# An antibody Fv against a Bacteroidota glutaredoxin domain-containing protein

Target: MPQLELYGTDWCTKSSALRNYMQSKWIIFKDFNVEKDEAAADRVRALYDGKLKFPTVKYGEQFLKNPNFKELNEFLKQHGIGE

Starting Fv: VH: QVQLVQSGAEVKKPGSSVKVSCKASGGSDDDDEISWVRQAPGQGLEWMGWIDPDNDLTNYAQKFQGRVIITADESSNTAYMELNSLKSEDTAVYYCAKKLNYIETEDTTEFINALLIWGQGTMVTVSS VL: DIVLTQTPLSLPVSLGDQASISCRSSQSLLNSDGNTFLHWYLQKPGQSPKLLIYKVSNRFSGVPDRFSGSGSGTDFTLKISRVEAEDLGVYFCSQSYDLDTITFGAGTKLELK

A model of the two together, with the target as the first chain:
Amino acid sequence: MPQLELYGTDWCTKSSALRNYMQSKWIIFKDFNVEKDEAAADRVRALYDGKLKFPTVKYGEQFLKNPNFKELNEFLKQHGIGE
Amino acid sequence: QVQLVQSGAEVKKPGSSVKVSCKASGGSDDDDEISWVRQAPGQGLEWMGWIDPDNDLTNYAQKFQGRVIITADESSNTAYMELNSLKSEDTAVYYCAKKLNYIETEDTTEFINALLIWGQGTMVTVSS
Amino acid sequence: DIVLTQTPLSLPVSLGDQASISCRSSQSLLNSDGNTFLHWYLQKPGQSPKLLIYKVSNRFSGVPDRFSGSGSGTDFTLKISRVEAEDLGVYFCSQSYDLDTITFGAGTKLELK
Repeated sequence: MPQLELYGTDWCTKSSALRNYMQSKWIIFKDFNVEKDEAAADRVRALYDGKLKFPTVKYGEQFLKNPNFKELNEFLKQHGIGE
Repeated sequence: QVQLVQSGAEVKKPGSSVKVSCKASGGSDDDDEISWVRQAPGQGLEWMGWIDPDNDLTNYAQKFQGRVIITADESSNTAYMELNSLKSEDTAVYYCAKKLNYIETEDTTEFINALLIWGQGTMVTVSS
Repeated sequence: DIVLTQTPLSLPVSLGDQASISCRSSQSLLNSDGNTFLHWYLQKPGQSPKLLIYKVSNRFSGVPDRFSGSGSGTDFTLKISRVEAEDLGVYFCSQSYDLDTITFGAGTKLELK
């Protein structure tokens, strides 16, 4: 039973855009700060061969690197999120 | 090593527009924002706006809102800055610069959030 | 917009002098996450700006230890313990605290007397 996850920082404009978008649509997600949470940062590094790329949106084993709103919407629809 | 290469110098008449290009090369697979910064002769640096090339998200400095259009072409790794309704006070060197969110050191991740990689600059002269 | 005020605007020196440049922000640059995104750049004649100090006090790779940054909140200082010829140019402070904008100080020209 996976949950939607956002990995980013408090100051990253791209992270903030995705966070605000999902919040405005009442989409439930866990918000991980990769600067303050080393375990979250390590989970992201595992997705990108040791590189810390954010923002990242993750659901179970599937993930998106820095999606635009169209890509995010397609991902959410694919997984039945926010319907 | 990322490099930013800008288009060549331009001479423009008042009331016209200019479009400056900024091409990223040298292993540039980063998703970080591209900013445009100008510098009038003998003056300081003035931030104009940024774009996230992956998302076409933009933010413009209030002074330039309505006159500047920043775009990106993902297929060519090129960002563009277009400035409309040119005036003589728009004579400046225009830089693109890449903001890096972090760098990896051997032991740690350093979160920087600073303009690190700068293009060579493009001189735009506006004269009658 | 966050306004950065640099003083002095011109700093005449002799080689070997200490130099001190001030940057004052119109509001605190301390983020709720503990970061202070205040940076210093050096622009030598005919060149693009180069990052010198990031996040108040961290020297970027290759920057000599005669450069040091300090400060907090609204008041920041760049110091050069012993000015060398290669240090001449214009110094800018910059902030990337605000998600909406990046701003620069007006610059301080470090030049020979």

Numbering is sequential along each chain. Binder residues carry VH or VL, and all others belong to the target. Every structure and effect on binding was computed, not measured.

The starting site centered on target W11, surrounded by VH N101, VH F111, VH N113, VL F37 and VL L99. CDR-H3 also covered L52 and F54, CDR-H2 met the helical residues T13 and K14, and CDR-L1 faced the acidic loop residues D10 and E35.

## CDR-H3, CDR-H1 and CDR-L1

The first design was VH Y102W/I103H. The tyrosine lay against L52 and F54 and hydrogen-bonded to the L52 backbone, while the isoleucine had no stable partner. Relative to the starting Fv, the pair was predicted to bind worse. Tryptophan kept the same contacts and histidine added none, leaving the loss unexplained.

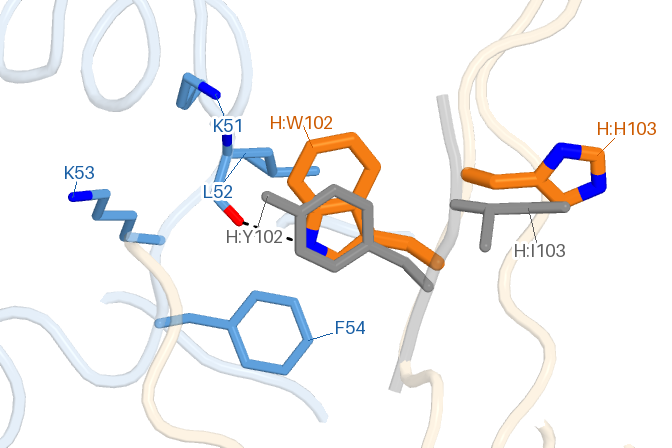
VH Y102W/I103H near K51, L52, K53 and F54, with old side chains gray, new ones orange and target residues blue. These views use one predicted model apiece and draw its polar contacts as dashes; the discussion ignores those that don't recur across predictions.

VH D31N/I103H combined the same histidine with a change to an aspartate that formed a salt bridge with K65 and bonded to K14 through its own backbone. Judged against the incumbent, still the starting Fv, the modelled hold was neither firmer nor looser. Asparagine kept only the backbone bond and histidine stayed unengaged, suggesting that the salt bridge was worth little.

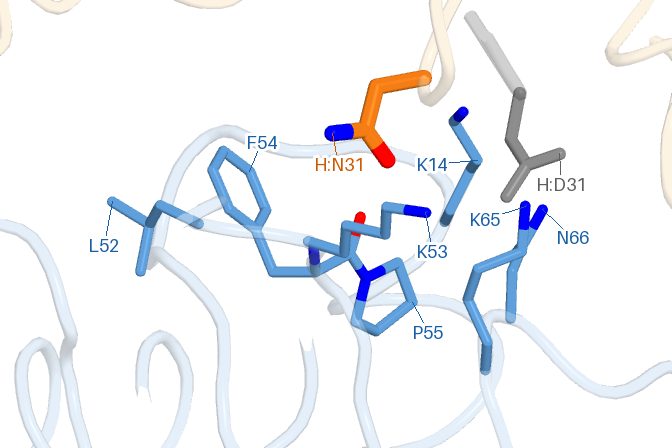
VH D31N, with target K14, K65 and N66 among the residues drawn.

VL N35Y replaced an asparagine hydrogen-bonded to E35. In the prediction it lost to the incumbent on binding. Tyrosine merely rested against E35, and VH F111 left V34. New polar contacts from VH D30 and VL D33 apparently did not compensate, so a small hydrogen-bond donor may suit this carboxylate better than a bulky ring.

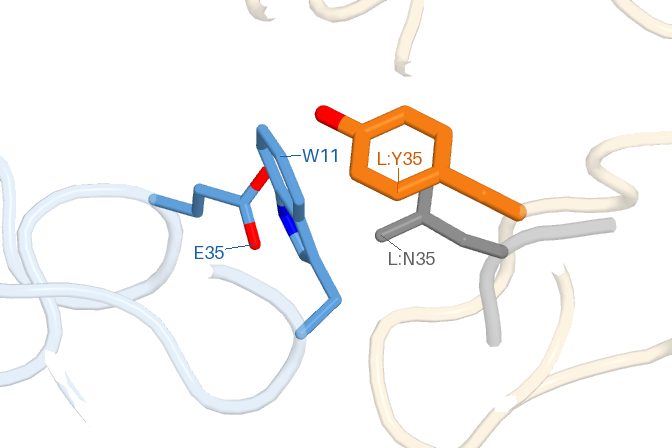
VL N35Y beside target W11 and E35.

## Around target D10 and T13

VL D33E/L99A changed an aspartate close to the like charges of D10 and E35, and a leucine touching W11. Computed binding improved, and this design became the incumbent. Glutamate still faced those acids, but hydrogen-bonded to target N33 and the D10 backbone while contacting W11, E35 and K36. The alanine backbone bonded to T13. Elsewhere, VH E33 settled against T13 and VH E104 paired with K53, while VH D54 and VH Y102 lost their hydrogen bonds. Longer reach and reduced bulk may both have helped, though this design could not separate them.

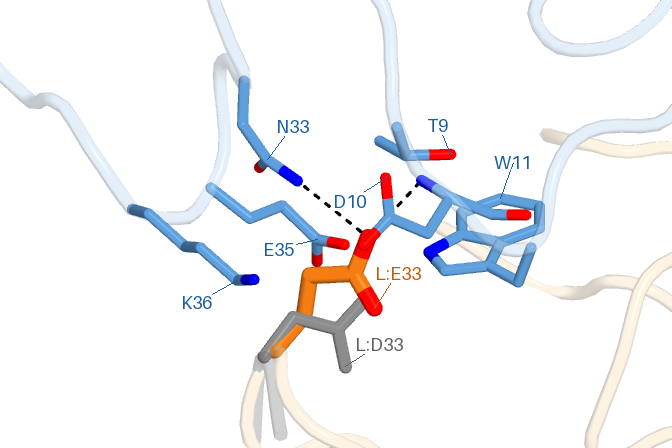
VL D33E near target D10, W11, N33, E35 and K36, with the old binder laid onto the new pose.

VH E33I removed a glutamate that touched and hydrogen-bonded to T13. Relative to the incumbent, it was predicted to bind better and was carried forward. Isoleucine lay against both T13 and K14. Nonpolar contact with their carbon atoms was probably worth more than a hydrogen bond that required partly burying a charge.

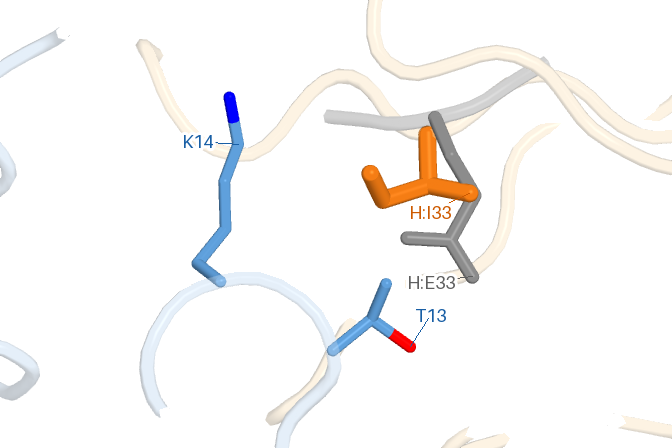
VH E33I beside target T13 and K14.

VL D98E/A99T altered an aspartate that only grazed W11 and the alanine, which now touched W11 as well as bonding to T13. The modelled hold was looser than the incumbent's. Glutamate found no lasting partner, and threonine kept W11 but lost the backbone bond. VL S32 also lost its bond to D10, and VL E33 its contact with W11. The branched threonine may have crowded the site, although neither mutation was tested alone.

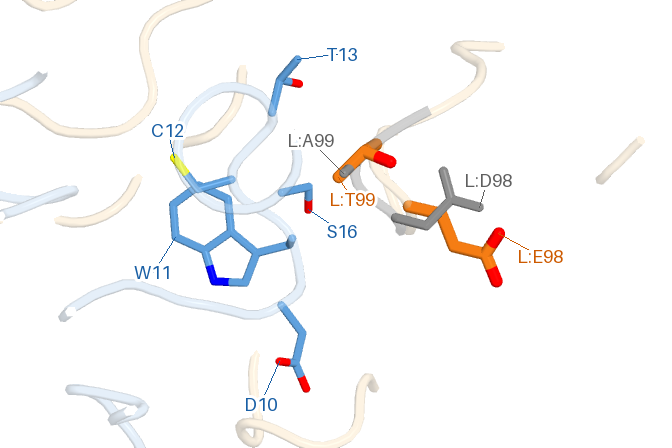
VL D98E/A99T near target D10, W11, C12, T13 and S16.

## The VH rim

VH I103H, now alone, changed a residue with no persistent target contact. It tied with the incumbent on predicted binding and, like every tie, was not kept. Histidine also stayed free, and the loss of contacts from VH N101 to C12 and VL E33 to W11 had no evident cost.

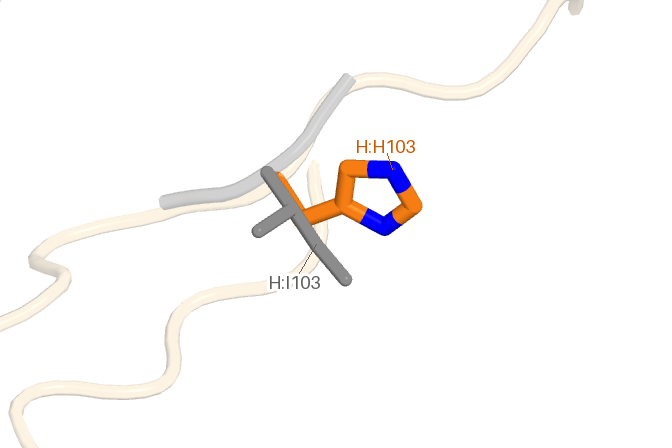
VH I103H, with no target residue close enough to draw.

VH D31N was also tried alone, the aspartate having by now lost steady contact with the target. Computed binding was essentially unaltered. Asparagine regained the backbone bond to K14, which apparently added little.

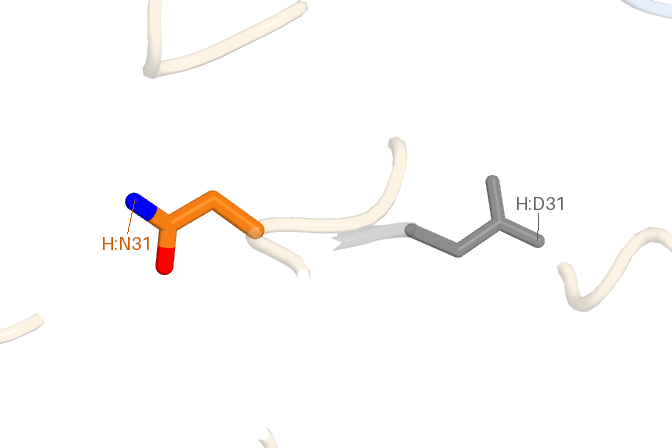
VH D31N, with the old binder laid onto the new pose and no target residue close enough to draw.

VH Y102W/I103H returned in a background where the tyrosine touched only F54 and the isoleucine remained free. It was predicted to bind about as well as the incumbent. Tryptophan reached K53 as well as F54, while histidine engaged nothing. The pair had lost earlier, so its cost seemed to depend on the surrounding interface.

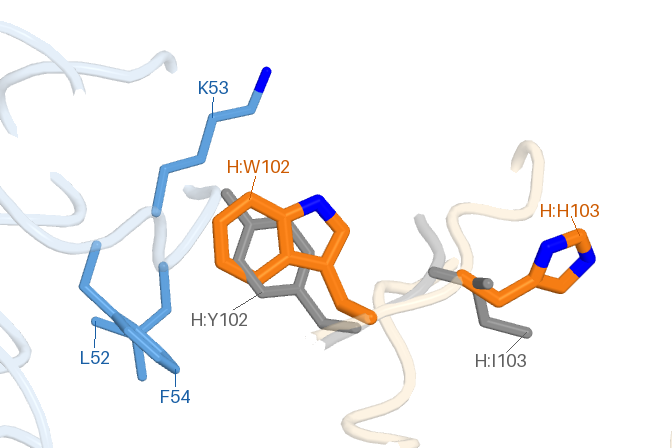
VH Y102W/I103H near target L52, K53 and F54.

## The CDR3 loops

VL A99L restored the original leucine in place of the alanine that touched W11 and bonded to T13. Judged against the incumbent, its predicted hold was looser. Leucine contacted W11, T13 and S16, but the backbone bond disappeared, along with the same CDR-L1 contacts lost in the threonine design. A small side chain here probably let the backbone approach T13, which mattered more than extra packing.

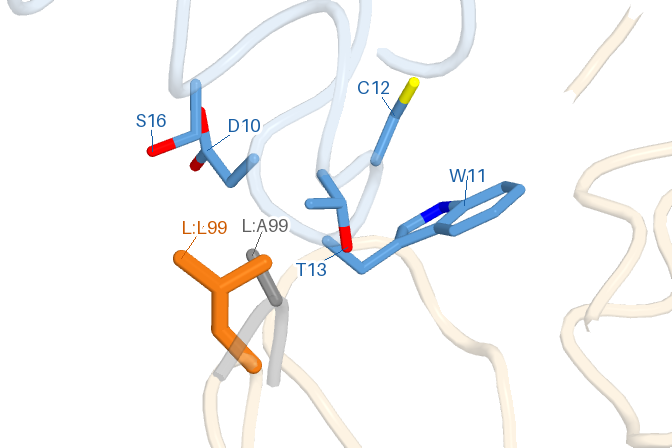
VL A99L near target W11, T13 and S16.

VH T108Y replaced a threonine that had no regular contact with the target. The prediction was a tie with the incumbent. Tyrosine found no partner either, so the added ring presumably had nothing to bury against.

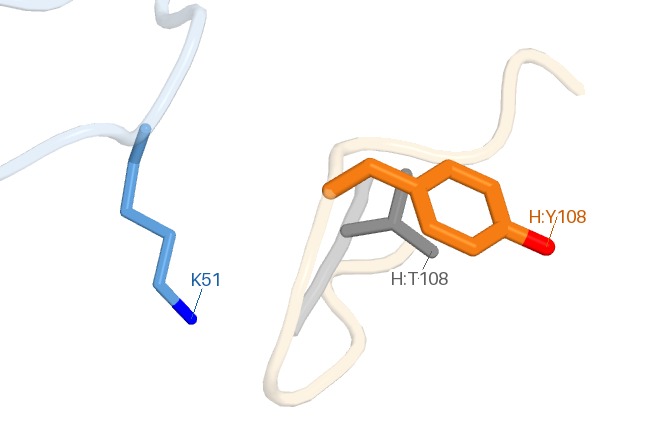
VH T108Y with target K51.

VH F111H changed a ring nestled among W11, E35, L52 and F54. Modelled binding stayed about the same. Histidine gave up L52, kept the others and hydrogen-bonded to E35, plausibly an even trade of hydrophobic for polar contact.

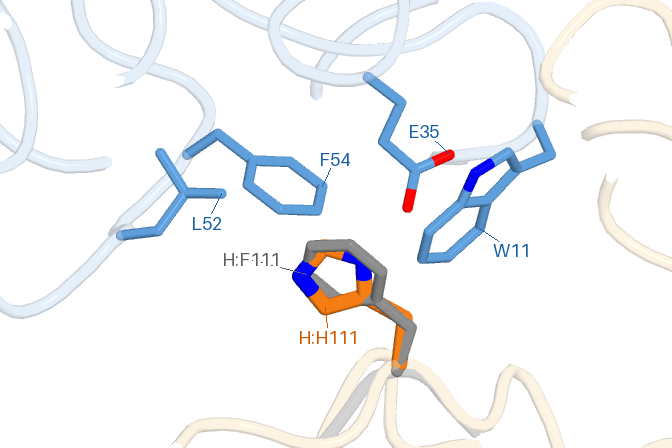
VH F111H among target W11, E35, L52 and F54.

## Target F69 and F54

VH L57F replaced a CDR-H2 leucine resting on the helical residue F69. Relative to the incumbent, it was expected to bind worse. Phenylalanine made no stable contact, perhaps because the larger, rigid ring could not fit where leucine had.

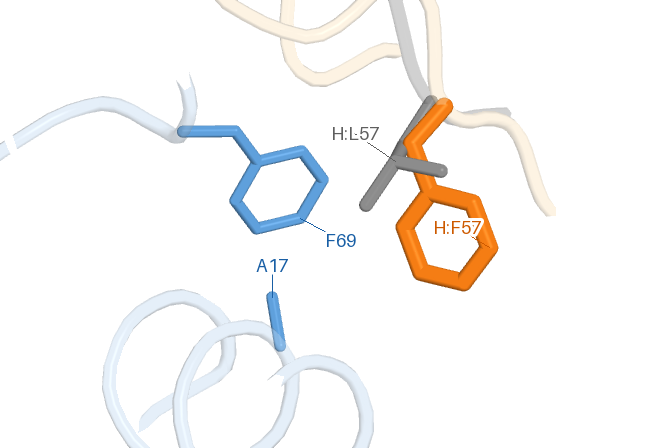
VH L57F near target A17 and F69.

VH D31L/Y102F changed the unengaged aspartate and the tyrosine lying on F54. The computed hold was neither firmer nor looser than the incumbent's. Neither new residue held a contact, and VH N101 left C12. The tyrosine's packing thus seemed dispensable in this background.

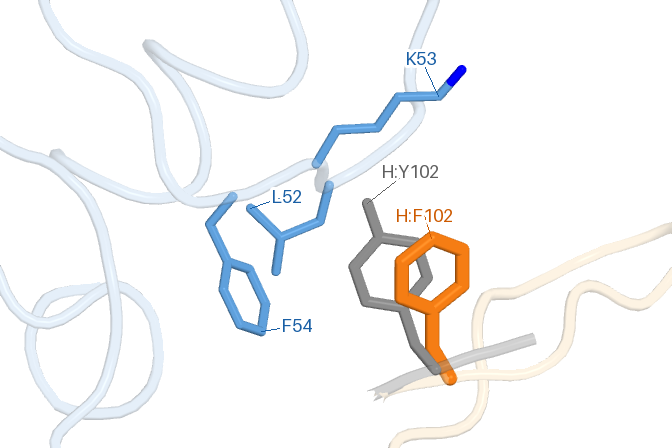
VH Y102F near target L52, K53 and F54.

## Target W11 and its flanks

VH I33Q with VL S32Q replaced the isoleucine against T13 and K14 and a serine hydrogen-bonded to D10 and K36. Against the incumbent, the design lost on predicted binding. VH Q33 exchanged packing for a hydrogen bond to T13, recalling the earlier glutamate, and VL Q32 only brushed the serine's partners. Either change could have caused the loss, which came despite new bonds from VH D29 to K65 and N66.

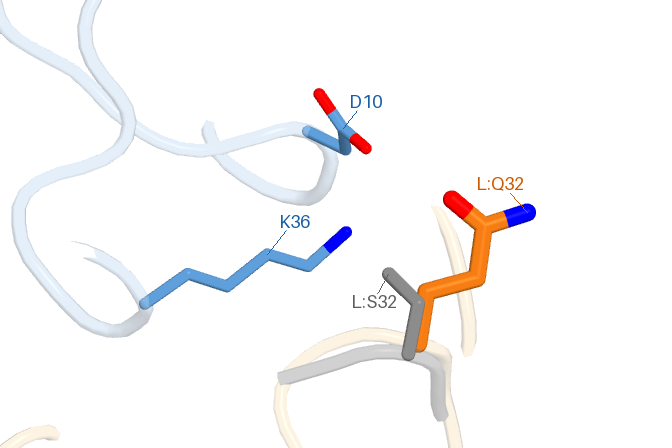
VL S32Q beside target D10 and K36.

VH F111Y with VL E33M changed the ring among W11, E35, L52 and F54 and the glutamate bonded to target D10 and N33. Computed binding was impaired. Tyrosine kept the ring's contacts and added a bond to the V34 backbone. Methionine touched only E35 and K36, and both it and VL S32 were left without hydrogen bonds to the target. Losing that polar network seemed the likelier cause, despite gains at VH K99 and VH T109, but the mutations were not separated.

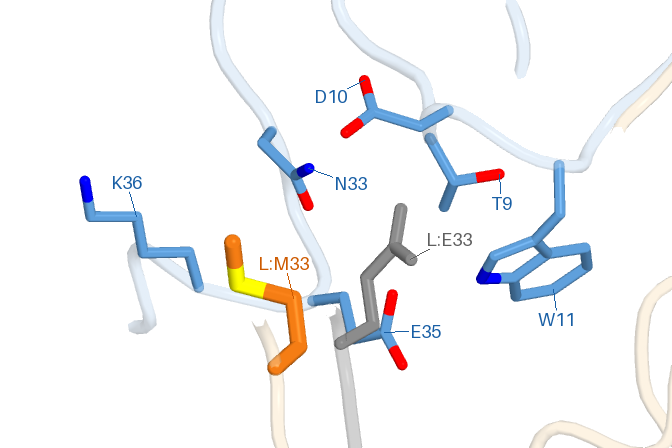
VL E33M near target D10, W11, N33, E35 and K36.

VH N101E replaced an asparagine lying against W11 and C12. It was predicted to bind better than the incumbent and took its place. Glutamate kept both contacts and hydrogen-bonded to the T13 backbone, where its longer reach probably brought the carboxylate to an available amide. Bonds also formed from VH D31 to N66, and from VH Y102 and VH E104 to the backbones of F54 and L52, respectively.

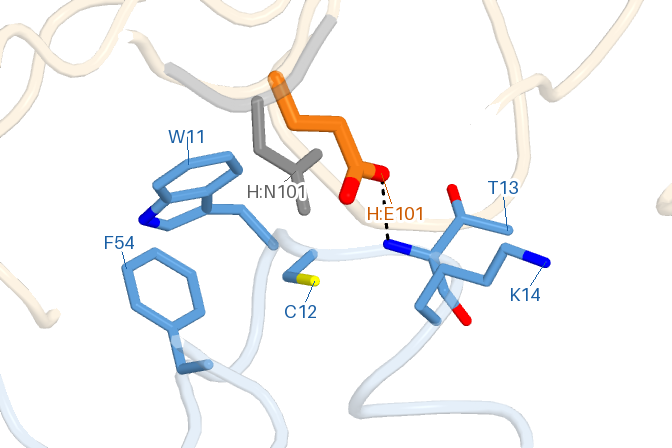
VH N101E near target W11, C12, T13, K14 and F54.

## The whole interface

The best design carried VH E33I/N101E and VL D33E/L99A. It was predicted to bind far better than the starting Fv, with a confidently modelled interface.

Final Fv: VH: QVQLVQSGAEVKKPGSSVKVSCKASGGSDDDDIISWVRQAPGQGLEWMGWIDPDNDLTNYAQKFQGRVIITADESSNTAYMELNSLKSEDTAVYYCAKKLEYIETEDTTEFINALLIWGQGTMVTVSS VL: DIVLTQTPLSLPVSLGDQASISCRSSQSLLNSEGNTFLHWYLQKPGQSPKLLIYKVSNRFSGVPDRFSGSGSGTDFTLKISRVEAEDLGVYFCSQSYDADTITFGAGTKLELK

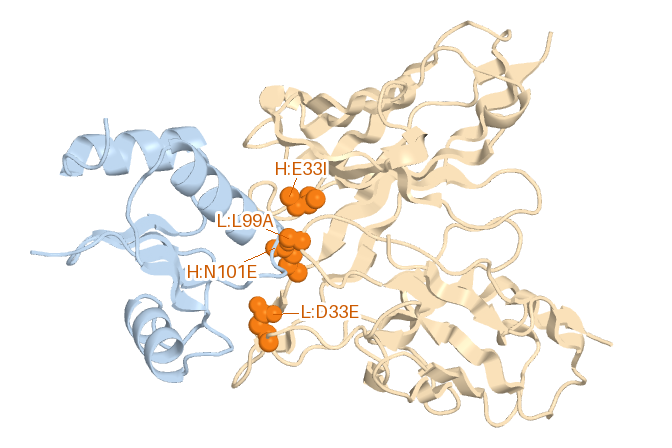
The final complex, with the target pale blue, the binder pale orange and side chains that differ from the start as orange spheres.

The predictions favored a binder that enclosed W11, here with VL F37 and VH F111 among others, and fitted closely around T13. That fit called for a nonpolar side chain at VH 33, a glutamate reaching the target backbone at VH 101, and a small alanine at VL 99. Near D10 and E35, the preferred designs kept hydrogen bonds from VL S32, VL E33 and VL N35, even with like charges close together.

The changes to avoid were added bulk at VL 99 and aromatic rings at VL 35 or VH 57. Paired mutations also argued, less firmly, against disrupting the bonds at VL 32 and VL 33. Histidine was tolerated at VH 111, while the substitutions tried at VH 31, 102, 103 and 108 offered no predicted gain.